# Interface mutations in a minibinder against NhaX

The target was NhaX, a bacterial stress response protein.

Target sequence: MLPEVKTILYATDLSKNSAFAYRYALSYAEKYDAMITIIHIIEDIGPWARSMLEAYLPEGHKEEVIKKSIQRIQKRLEVFCDAHARDNPECSMRVGSILVYEGNPAEEILKQAKKIGADMIVMGSHGKGSSTHPFFGSVAKRVVGLSRVPVVVIPIPEEETEFAFLEI

Its binding site was largely helical, with a hydrophobic patch beside a stretch rich in lysine and arginine. The binder was a 74-residue minibinder with two helices.

Starting binder sequence: NPLVHMKLTPSQKRQARQLLSPFRNFIEDLEDELAERAARGDPSEAEQSAIDKVFLAGAKRLADVLEQMLRNNQ

Backbone model:
Amino acid sequence: MLPEVKTILYATDLSKNSAFAYRYALSYAEKYDAMITIIHIIEDIGPWARSMLEAYLPEGHKEEVIKKSIQRIQKRLEVFCDAHARDNPECSMRVGSILVYEGNPAEEILKQAKKIGADMIVMGSHGKGSSTHPFFGSVAKRVVGLSRVPVVVIPIPEEETEFAFLEI
Amino acid sequence: NPLVHMKLTPSQKRQARQLLSPFRNFIEDLEDELAERAARGDPSEAEQSAIDKVFLAGAKRLADVLEQMLRNNQ
């Protein structure tokens, strides 16, 4: 019996490469008759950046910034998915949930893949600040190296296509 | 502001970049929300809007400082 694909975890850092990769997640979900769970990880900003926040913001508002950031990202991903559903009605019901967490991206992607029983992970090869590695971004490299399920890594398009793809 | 002349480590540059973009987005969203509240003119929102304006001023100062720090450490 061949493996089934029924749950796809799509990981996004909100970059153009990840938005391009979403088109592949939709295509696979349609072909496999599978559902997509979307995940985005808000990276820990680090102790120096946290101290800068503390110096400039009133006590109690740091949590509000984080909460608003999660809500903003959730809304952006919802709008992005709705736009794709309008353009590709046959794929409109493929997204089951959108997860936004704080943490280390590679660690949280792998943790959630296990937790939801993902059969496949789809992600871009690079993300924001990808100038640090010519072939793979650090998140993609770690996920590929540690995943217990297939990881589909979508390369950066060599040139912009004749028609634009939706961005997040 | 003497902070804008601070020499940043590579880690601090990364942390500044990671903070700046979502923080600018938060500022824009709060500005939009305050504008919508002003258009509604609902007196019940006046106190929260005053509080949020003070917060917005601090947030803008931090964003400007971070941008200047990054420029000065090119």
């Amino acid at each position: 019996m061949l493996p089934e694909v029924k749950t796809i975890l799509y990981a996004t850092d909100l970059s153009k490469n990840s938005a391009f990769a979403y088109r592949y997640a939709l295509s696979y979900a349609e072909k496999y008759d599978a559902m997509i769970t979307i995940i985005h990880i808000i990276e820990d900003i680090g102790p120096w950046a946290r101290s800068m926040l503390e110096a400039y913001l009133p006590e109690g508002h740091k949590e509000e910034v984080i909460k608003k950031s999660i809500q903003r990202i959730q809304k952006r991903l919802e709008v992005f998915c709705d736009a794709h559903a309008r353009d590709n009605p046959e794929c409109s019901m493929r997204v089951g949930s959108i997860l936004v967490y704080e943490g280390n991206p590679a660690e949280e992607i792998l943790k959630q893949a296990k937790k939801i029983g993902a059969d496949m992970i789809v992600m871009g090869s690079h993300g924001k600040g990808s100038s640090t590695h010519p072939f793979f971004g650090s998140v993609a490299k770690r996920v590929v190296g540690l995943s217990r399920v297939p990881v589909v890594v979508i390369p950066i398009p060599e040139e912009e296509t004749e028609f634009a793809f939706l961005e997040i | 502001n003497p902070l804008v002349h601070m020499k940043l480590t590579p880690s601090q540059k990364r942390q500044a970049r990671q903070l700046l973009s979502p923080f600018r987005n938060f500022i824009e969203d709060l500005e939009d929300e305050l504008a919508e509240r002003a258009a509604r003119g609902d007196p019940s929102e006046a106190e929260q809007s005053a509080i949020d304006k003070v917060f917005l001023a601090g947030a803008k100062r931090l964003a400007d400082v971070l941008e200047q720090m990054l420029r000065n450490n090119q």

At the start, the binder's N-terminal loop and both helices covered the patch, which included target W48, M52, L53, Y56 and L57. Helix 1 also reached target K68 and R72. All structures and binding effects described here were computed, and none was measured experimentally.

Each variant was compared with the parent sequence, meaning the best design up to that point. Mutations always refer to binder residues.

## 1. Q12->W and E33->Q

Under Q12->W and E33->Q, both in helix 1, predicted affinity moved sharply downward. Binder Q12 had rested against target W48, whereas binder E33 had no stable contact. The variant could not be placed reliably on the target, so crowding by the larger tryptophan is only a possible explanation.

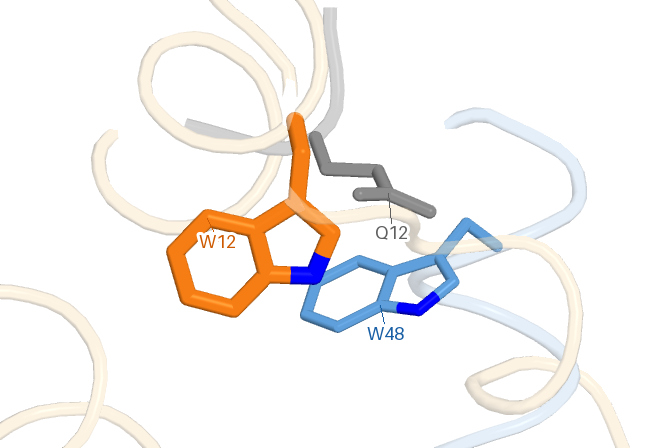
Q12->W beside target W48, overlaid on the parent pose, with the old side chain gray, the new one orange and the target blue. Throughout, dashed lines are the polar contacts of just the one model drawn; the discussion ignores those that don't recur across predictions.

## 2. Q12->N and F55->M

The predicted affinity of the Q12->N, F55->M variant was roughly maintained, and the parent sequence was kept. Binder N12 preserved the contact with target W48. In helix 2, F55 had lain against target L57, P58, H61 and V65, while methionine met E64, V65 and K68. Both positions appeared to tolerate a chemically related side chain.

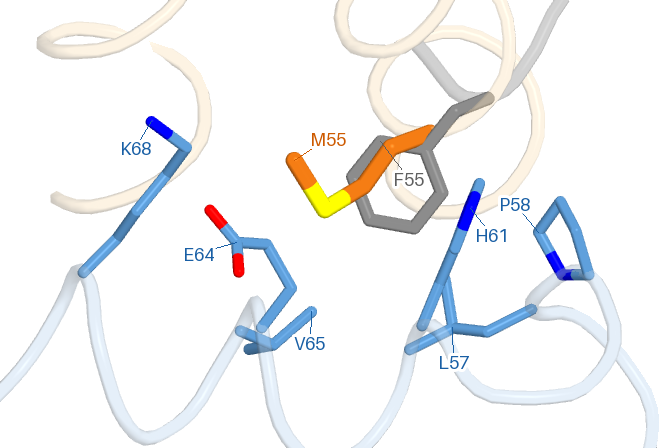
F55->M among target L57, P58, H61, E64, V65 and K68.

## 3. Q15->F and G58->L

With Q15->F and G58->L swapped in, the design ended up a much weaker predicted binder. In helix 1, Q15 had hydrogen-bonded to the backbone of target W48 and A49, which a phenyl ring cannot do. In helix 2, G58 had grazed target Y56 and L57, perhaps leaving little room for leucine. No reliable pose emerged to support either explanation.

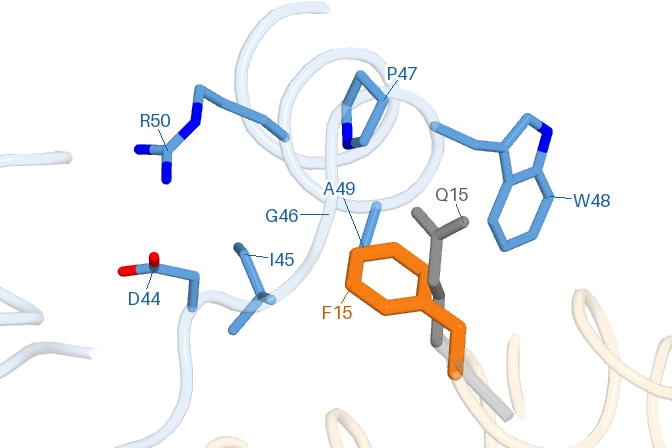
Q15->F overlaid on the parent pose, beside target residues D44 to R50.

## 4. Q15->F and N25->Y

Under Q15->F and N25->Y, modelled affinity fell steeply. The mutations removed the binder's Q15 amide and replaced N25, a helix 1 neighbour of target R72, with a large ring. The binding pose was again uncertain. The recurrence cast suspicion on Q15->F, although it was never tested alone.

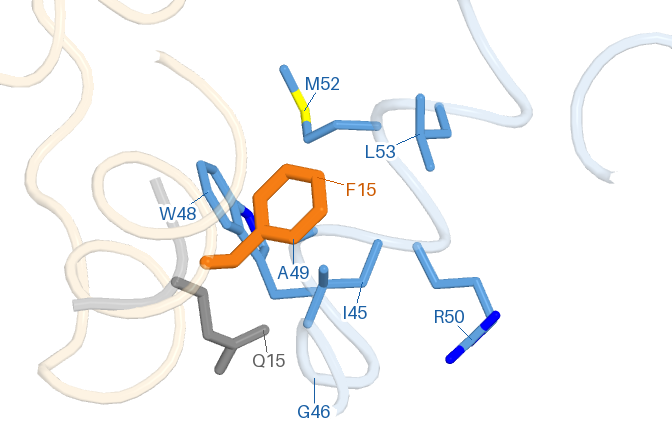
Q15->F overlaid on the parent pose, near target I45, W48, A49, M52 and L53.

## 5. N25->Q and M69->W

The computed affinity of the N25->Q, M69->W variant decreased. Glutamine at binder position 25 lost the contact with target R72. Near the end of helix 2, tryptophan met target W48 and M52 as methionine had. Either the lost contact or a poorer fit of the rigid ring may have been responsible.

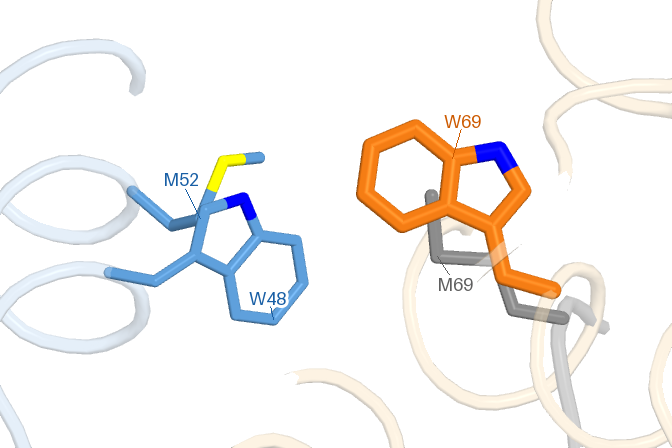
M69->W against target W48 and M52.

## 6. F23->R and N25->I

With F23->R and N25->I swapped into helix 1, the design was predicted to bind much like the parent sequence, which was retained. Binder F23 had packed against target L53, L57 and V65, whereas arginine only brushed L53 and V65. Both the position 25 contact and the salt bridge from binder D29 shifted from target R72 to R76. The ring at position 23 thus seemed dispensable in this pairing.

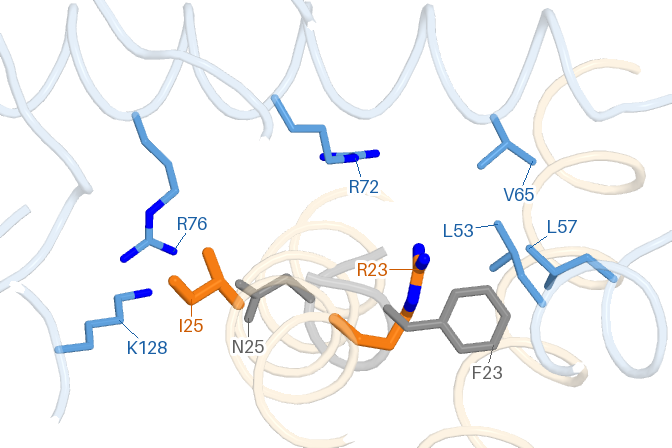
F23->R and N25->I with target L53, L57, V65, R72, R76 and K128.

## 7. Q18->I and P22->V

Under Q18->I and P22->V, predicted affinity moved upward, and this variant became the parent sequence. Binder position 18 traded a hydrogen bond to target E43 for packing against E43 and I45. Binder P22 had lacked a stable contact, but V22 formed a backbone hydrogen bond to target S69. Nearby, binder N25 gained a hydrogen bond to target R76.

Isoleucine offers a nonpolar surface suited to target I45, and replacing proline restores a backbone NH within helix 1. Either could have helped the helix settle against the target.

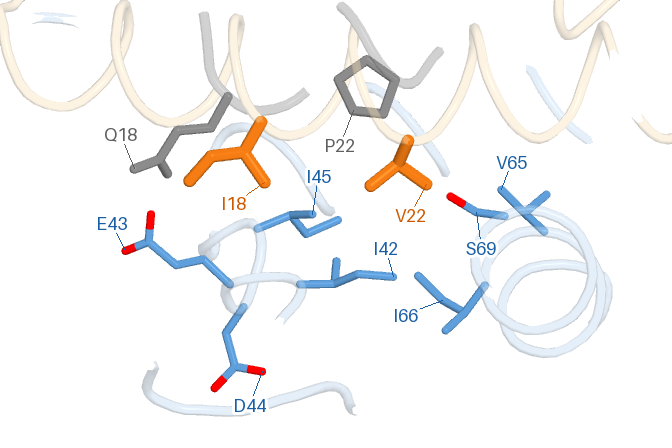
Q18->I and P22->V near target E43, I45, V65, I66 and S69.

## 8. V22->S and L62->S

The modelled affinity of the V22->S, L62->S variant decreased greatly. Binder S22 lost the backbone bond to target S69 and only skimmed that surface. In helix 2, L62 had packed against target M52 and Y56, whereas serine scarcely reached Y56 and L57. The small polar side chains probably left hydrophobic surface poorly covered.

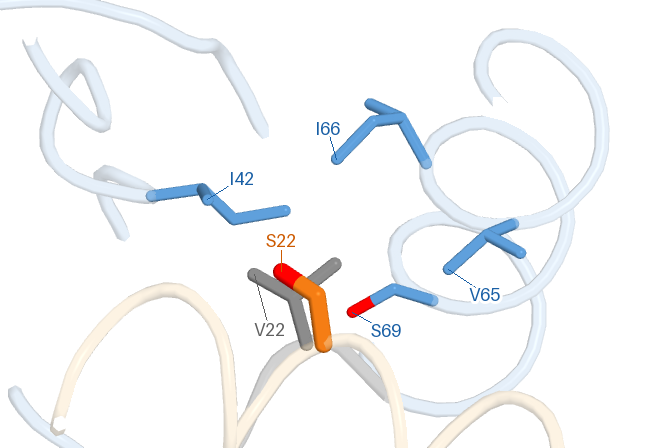
V22->S near target I42, V65, I66 and S69.

## 9. F26->L and D29->L

Swapping F26->L and D29->L into helix 1 gave a weaker predicted binder. Binder F26 had lain against target V65 and K68, while binder D29 had contacted target R72 and formed a salt bridge with K68. Neither leucine held a stable contact, suggesting that aliphatic side chains were a poor match for this basic stretch.

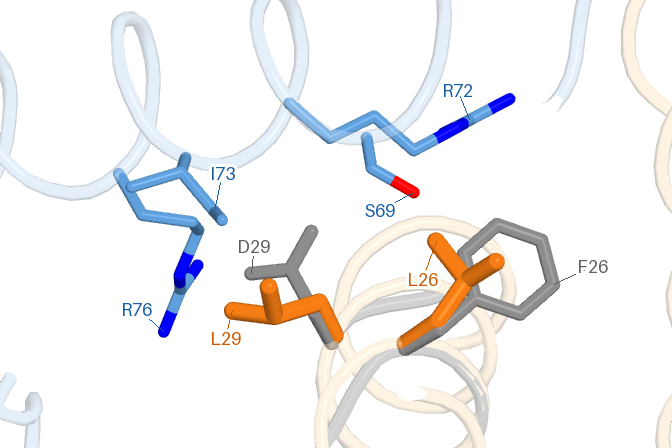
F26->L and D29->L near target S69, R72, I73 and R76, with the parent binder overlaid on the new pose.

## 10. A59->L and M69->L

Under A59->L and M69->L, both in helix 2, computed affinity dropped sharply. Enlarging binder position 59 left it in only glancing contact with target L57, now joined by V65. Binder L69 merely brushed target W48 and no longer packed against M52. Branched leucine may have lacked the reach of methionine.

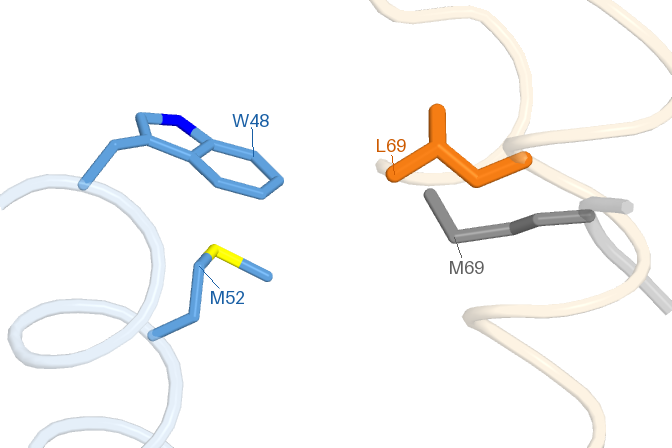
M69->L beside target W48 and M52.

## 11. L19->I and L62->W

The predicted affinity of the L19->I, L62->W variant decreased steeply. In helix 1, position 19 kept its contact with target I45 but exchanged A49 for L53. Binder W62 met target M52 and Y56, as leucine had. These local contacts did not explain so large a drop, although loss of the hydrogen bond from binder N1 to target Y56 and of packing against target K68 suggested a wider shift.

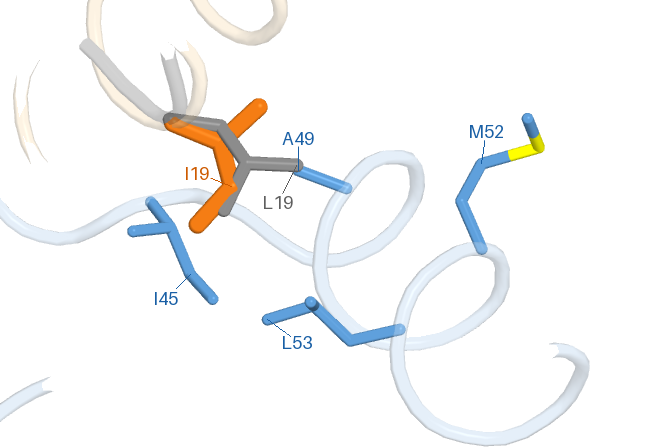
L19->I among target I45, A49, M52 and L53.

## 12. F26->H and D29->Q

With F26->H and D29->Q swapped in, the design was expected to bind about as well as the parent sequence, which stayed in place. Binder H26 retained the packing against target V65 and K68. Binder Q29 still lay along target K68 and R72, though without the salt bridge. Compared with the leucines of variant 9, a flat ring and a polar side chain appeared better at preserving this surface.

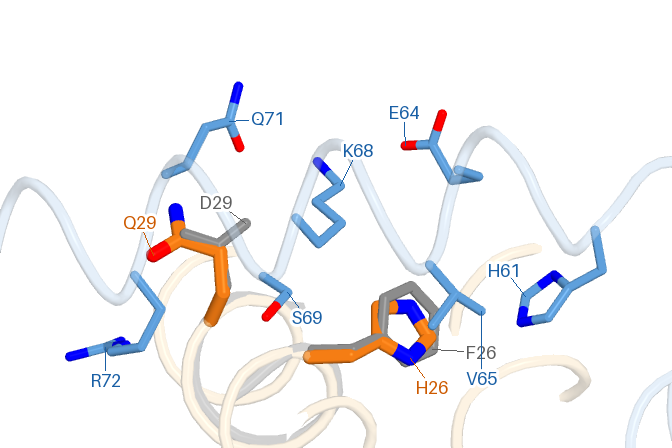
F26->H and D29->Q near target E64, V65, K68 and R72.

## 13. N1->W and M69->I

Under N1->W and M69->I, modelled affinity moved downward. Tryptophan in the binder's N-terminal loop gave up the hydrogen bond to target Y56 and found no lasting partner. Binder I69 lost the contacts with target W48 and M52. Each mutation removed an interaction with the hydrophobic patch, so both may have contributed.

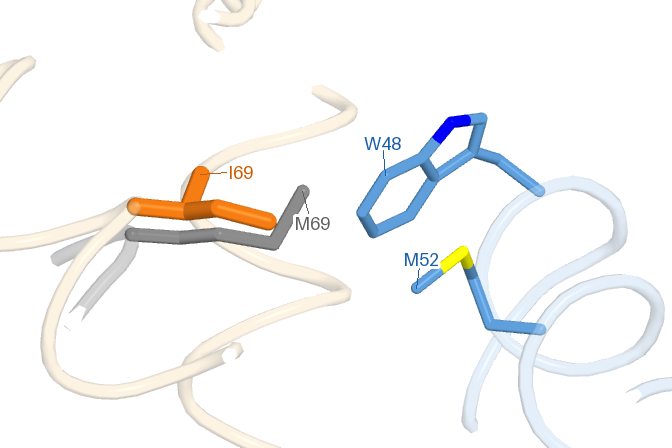
M69->I beside target W48 and M52.

## 14. F23->L and F55->I

The computed affinity of the F23->L, F55->I variant increased, and both mutations were carried forward. Binder L23 only grazed target L53 and V65, where phenylalanine had packed. Binder I55 kept target H61 and gained P58, but left L57, E64 and V65.

The direct contacts did not readily explain the gain. Elsewhere, binder L19 reached target L53 and binder L66 reached target W48, so the smaller side chains may have let other residues seat better.

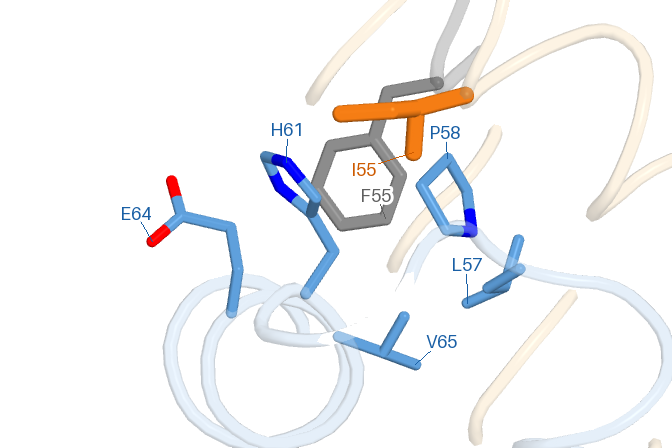
F55->I among target L57, P58, H61, E64 and V65.

## 15. Q15->T and D29->E

Swapping in Q15->T and D29->E produced a stronger predicted binder, which became the parent sequence. Binder T15 kept only the contact with target I45, giving up the hydrogen bonds to the target backbone. Binder D29 had by now only rested against target R72, whereas E29 lay along K68, R72 and K75 and formed salt bridges with R72 and K75.

The extra methylene of glutamate plausibly brought its charge within reach of these basic residues. However, binder M6 also gained contact with target W48, and neither mutation was tested alone.

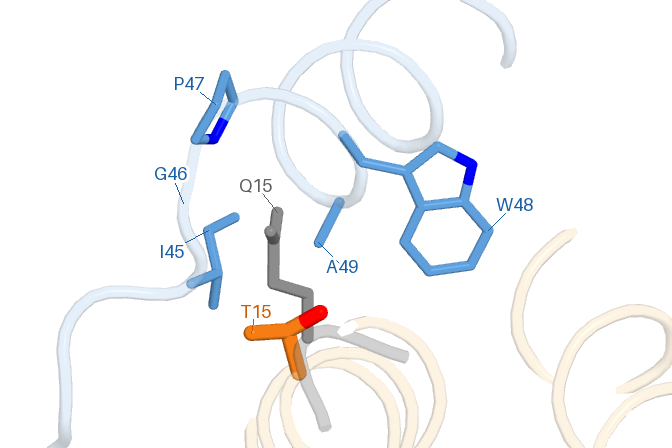
Q15->T beside target I45, G46, P47, W48 and A49.

## 16. E29->N and L62->P

Under E29->N and L62->P, predicted affinity moved far downward. The shorter, neutral binder N29 lost the salt bridges and touched only target K68. Binder P62 retained target Y56 but lost M52 and L53. Proline may also have distorted helix 2, compounding the loss of charge pairing and hydrophobic contact.

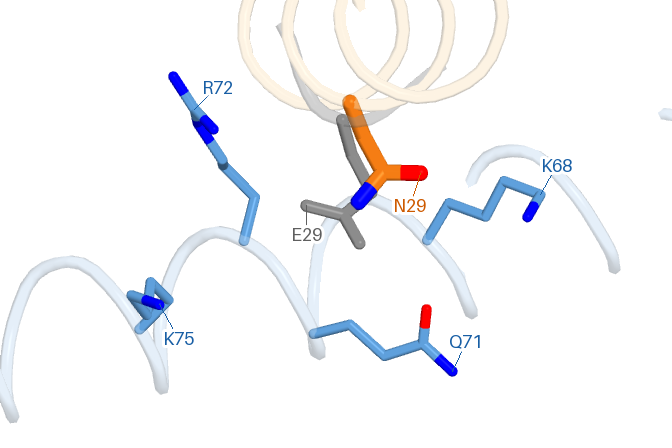
E29->N with target K68, Q71, R72 and K75.

## 17. E28->D and D32->S

The modelled affinity of the E28->D, D32->S variant was essentially maintained, and the mutations were not adopted. Both original helix 1 residues had formed salt bridges with target R72. Binder D28 kept only packing against it, and S32 hardly reached it. These bridges may have been redundant with the one from binder E29.

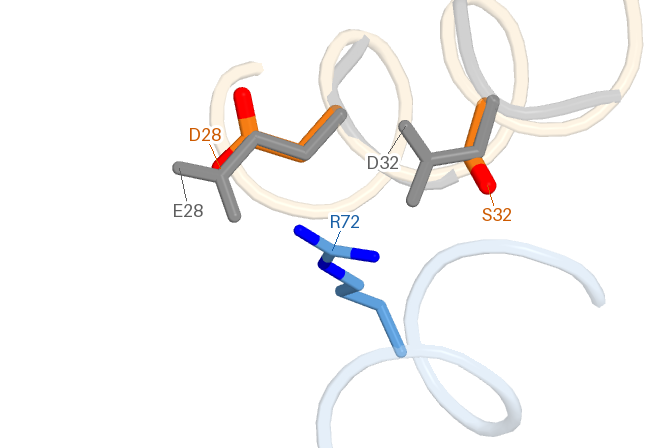
E28->D and D32->S around target R72.

## Final design and preferences of the site

The best design was variant 15, which carried Q15->T, Q18->I, P22->V, F23->L, D29->E and F55->I. It was predicted to bind far better than the starting design, and its interface was modelled with confidence.

Final binder sequence: NPLVHMKLTPSQKRTARILLSVLRNFIEELEDELAERAARGDPSEAEQSAIDKVILAGAKRLADVLEQMLRNNQ

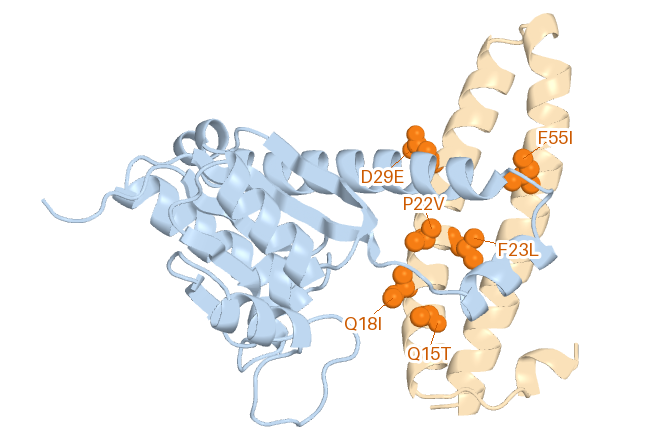
The final complex, with the target pale blue, the binder pale orange and side chains that differ from the start shown as orange spheres.

Because mutations came in pairs, preferences at single positions remain inferences. On the hydrophobic patch, the predictions favored binder L62 against target M52, L53 and Y56, and the long, flexible binder M69 against target W48 and M52. Every variant that replaced either fared worse. They also favored medium-sized aliphatic residues at binder positions 18, 19, 22, 23 and 55, with the V22 backbone bonding to target S69. Compact threonine was accepted at binder position 15.

Along the basic stretch, the predictions favored glutamate at binder position 29, reaching target R72 and K75, and a flat ring at binder position 26 against target V65 and K68. Salt bridges from binder positions 28 and 32 appeared optional.

The predictions argued against large aromatic residues at binder positions 12, 15, 62 and 69, serine or proline at 62, branched residues at 69, and paired leucines at 26 and 29. Leucine at binder position 58 or 59 likewise appeared only in much weaker predicted binders. Overall, they favored moderately sized nonpolar side chains on the hydrophobic patch and a long acidic side chain facing the basic helix.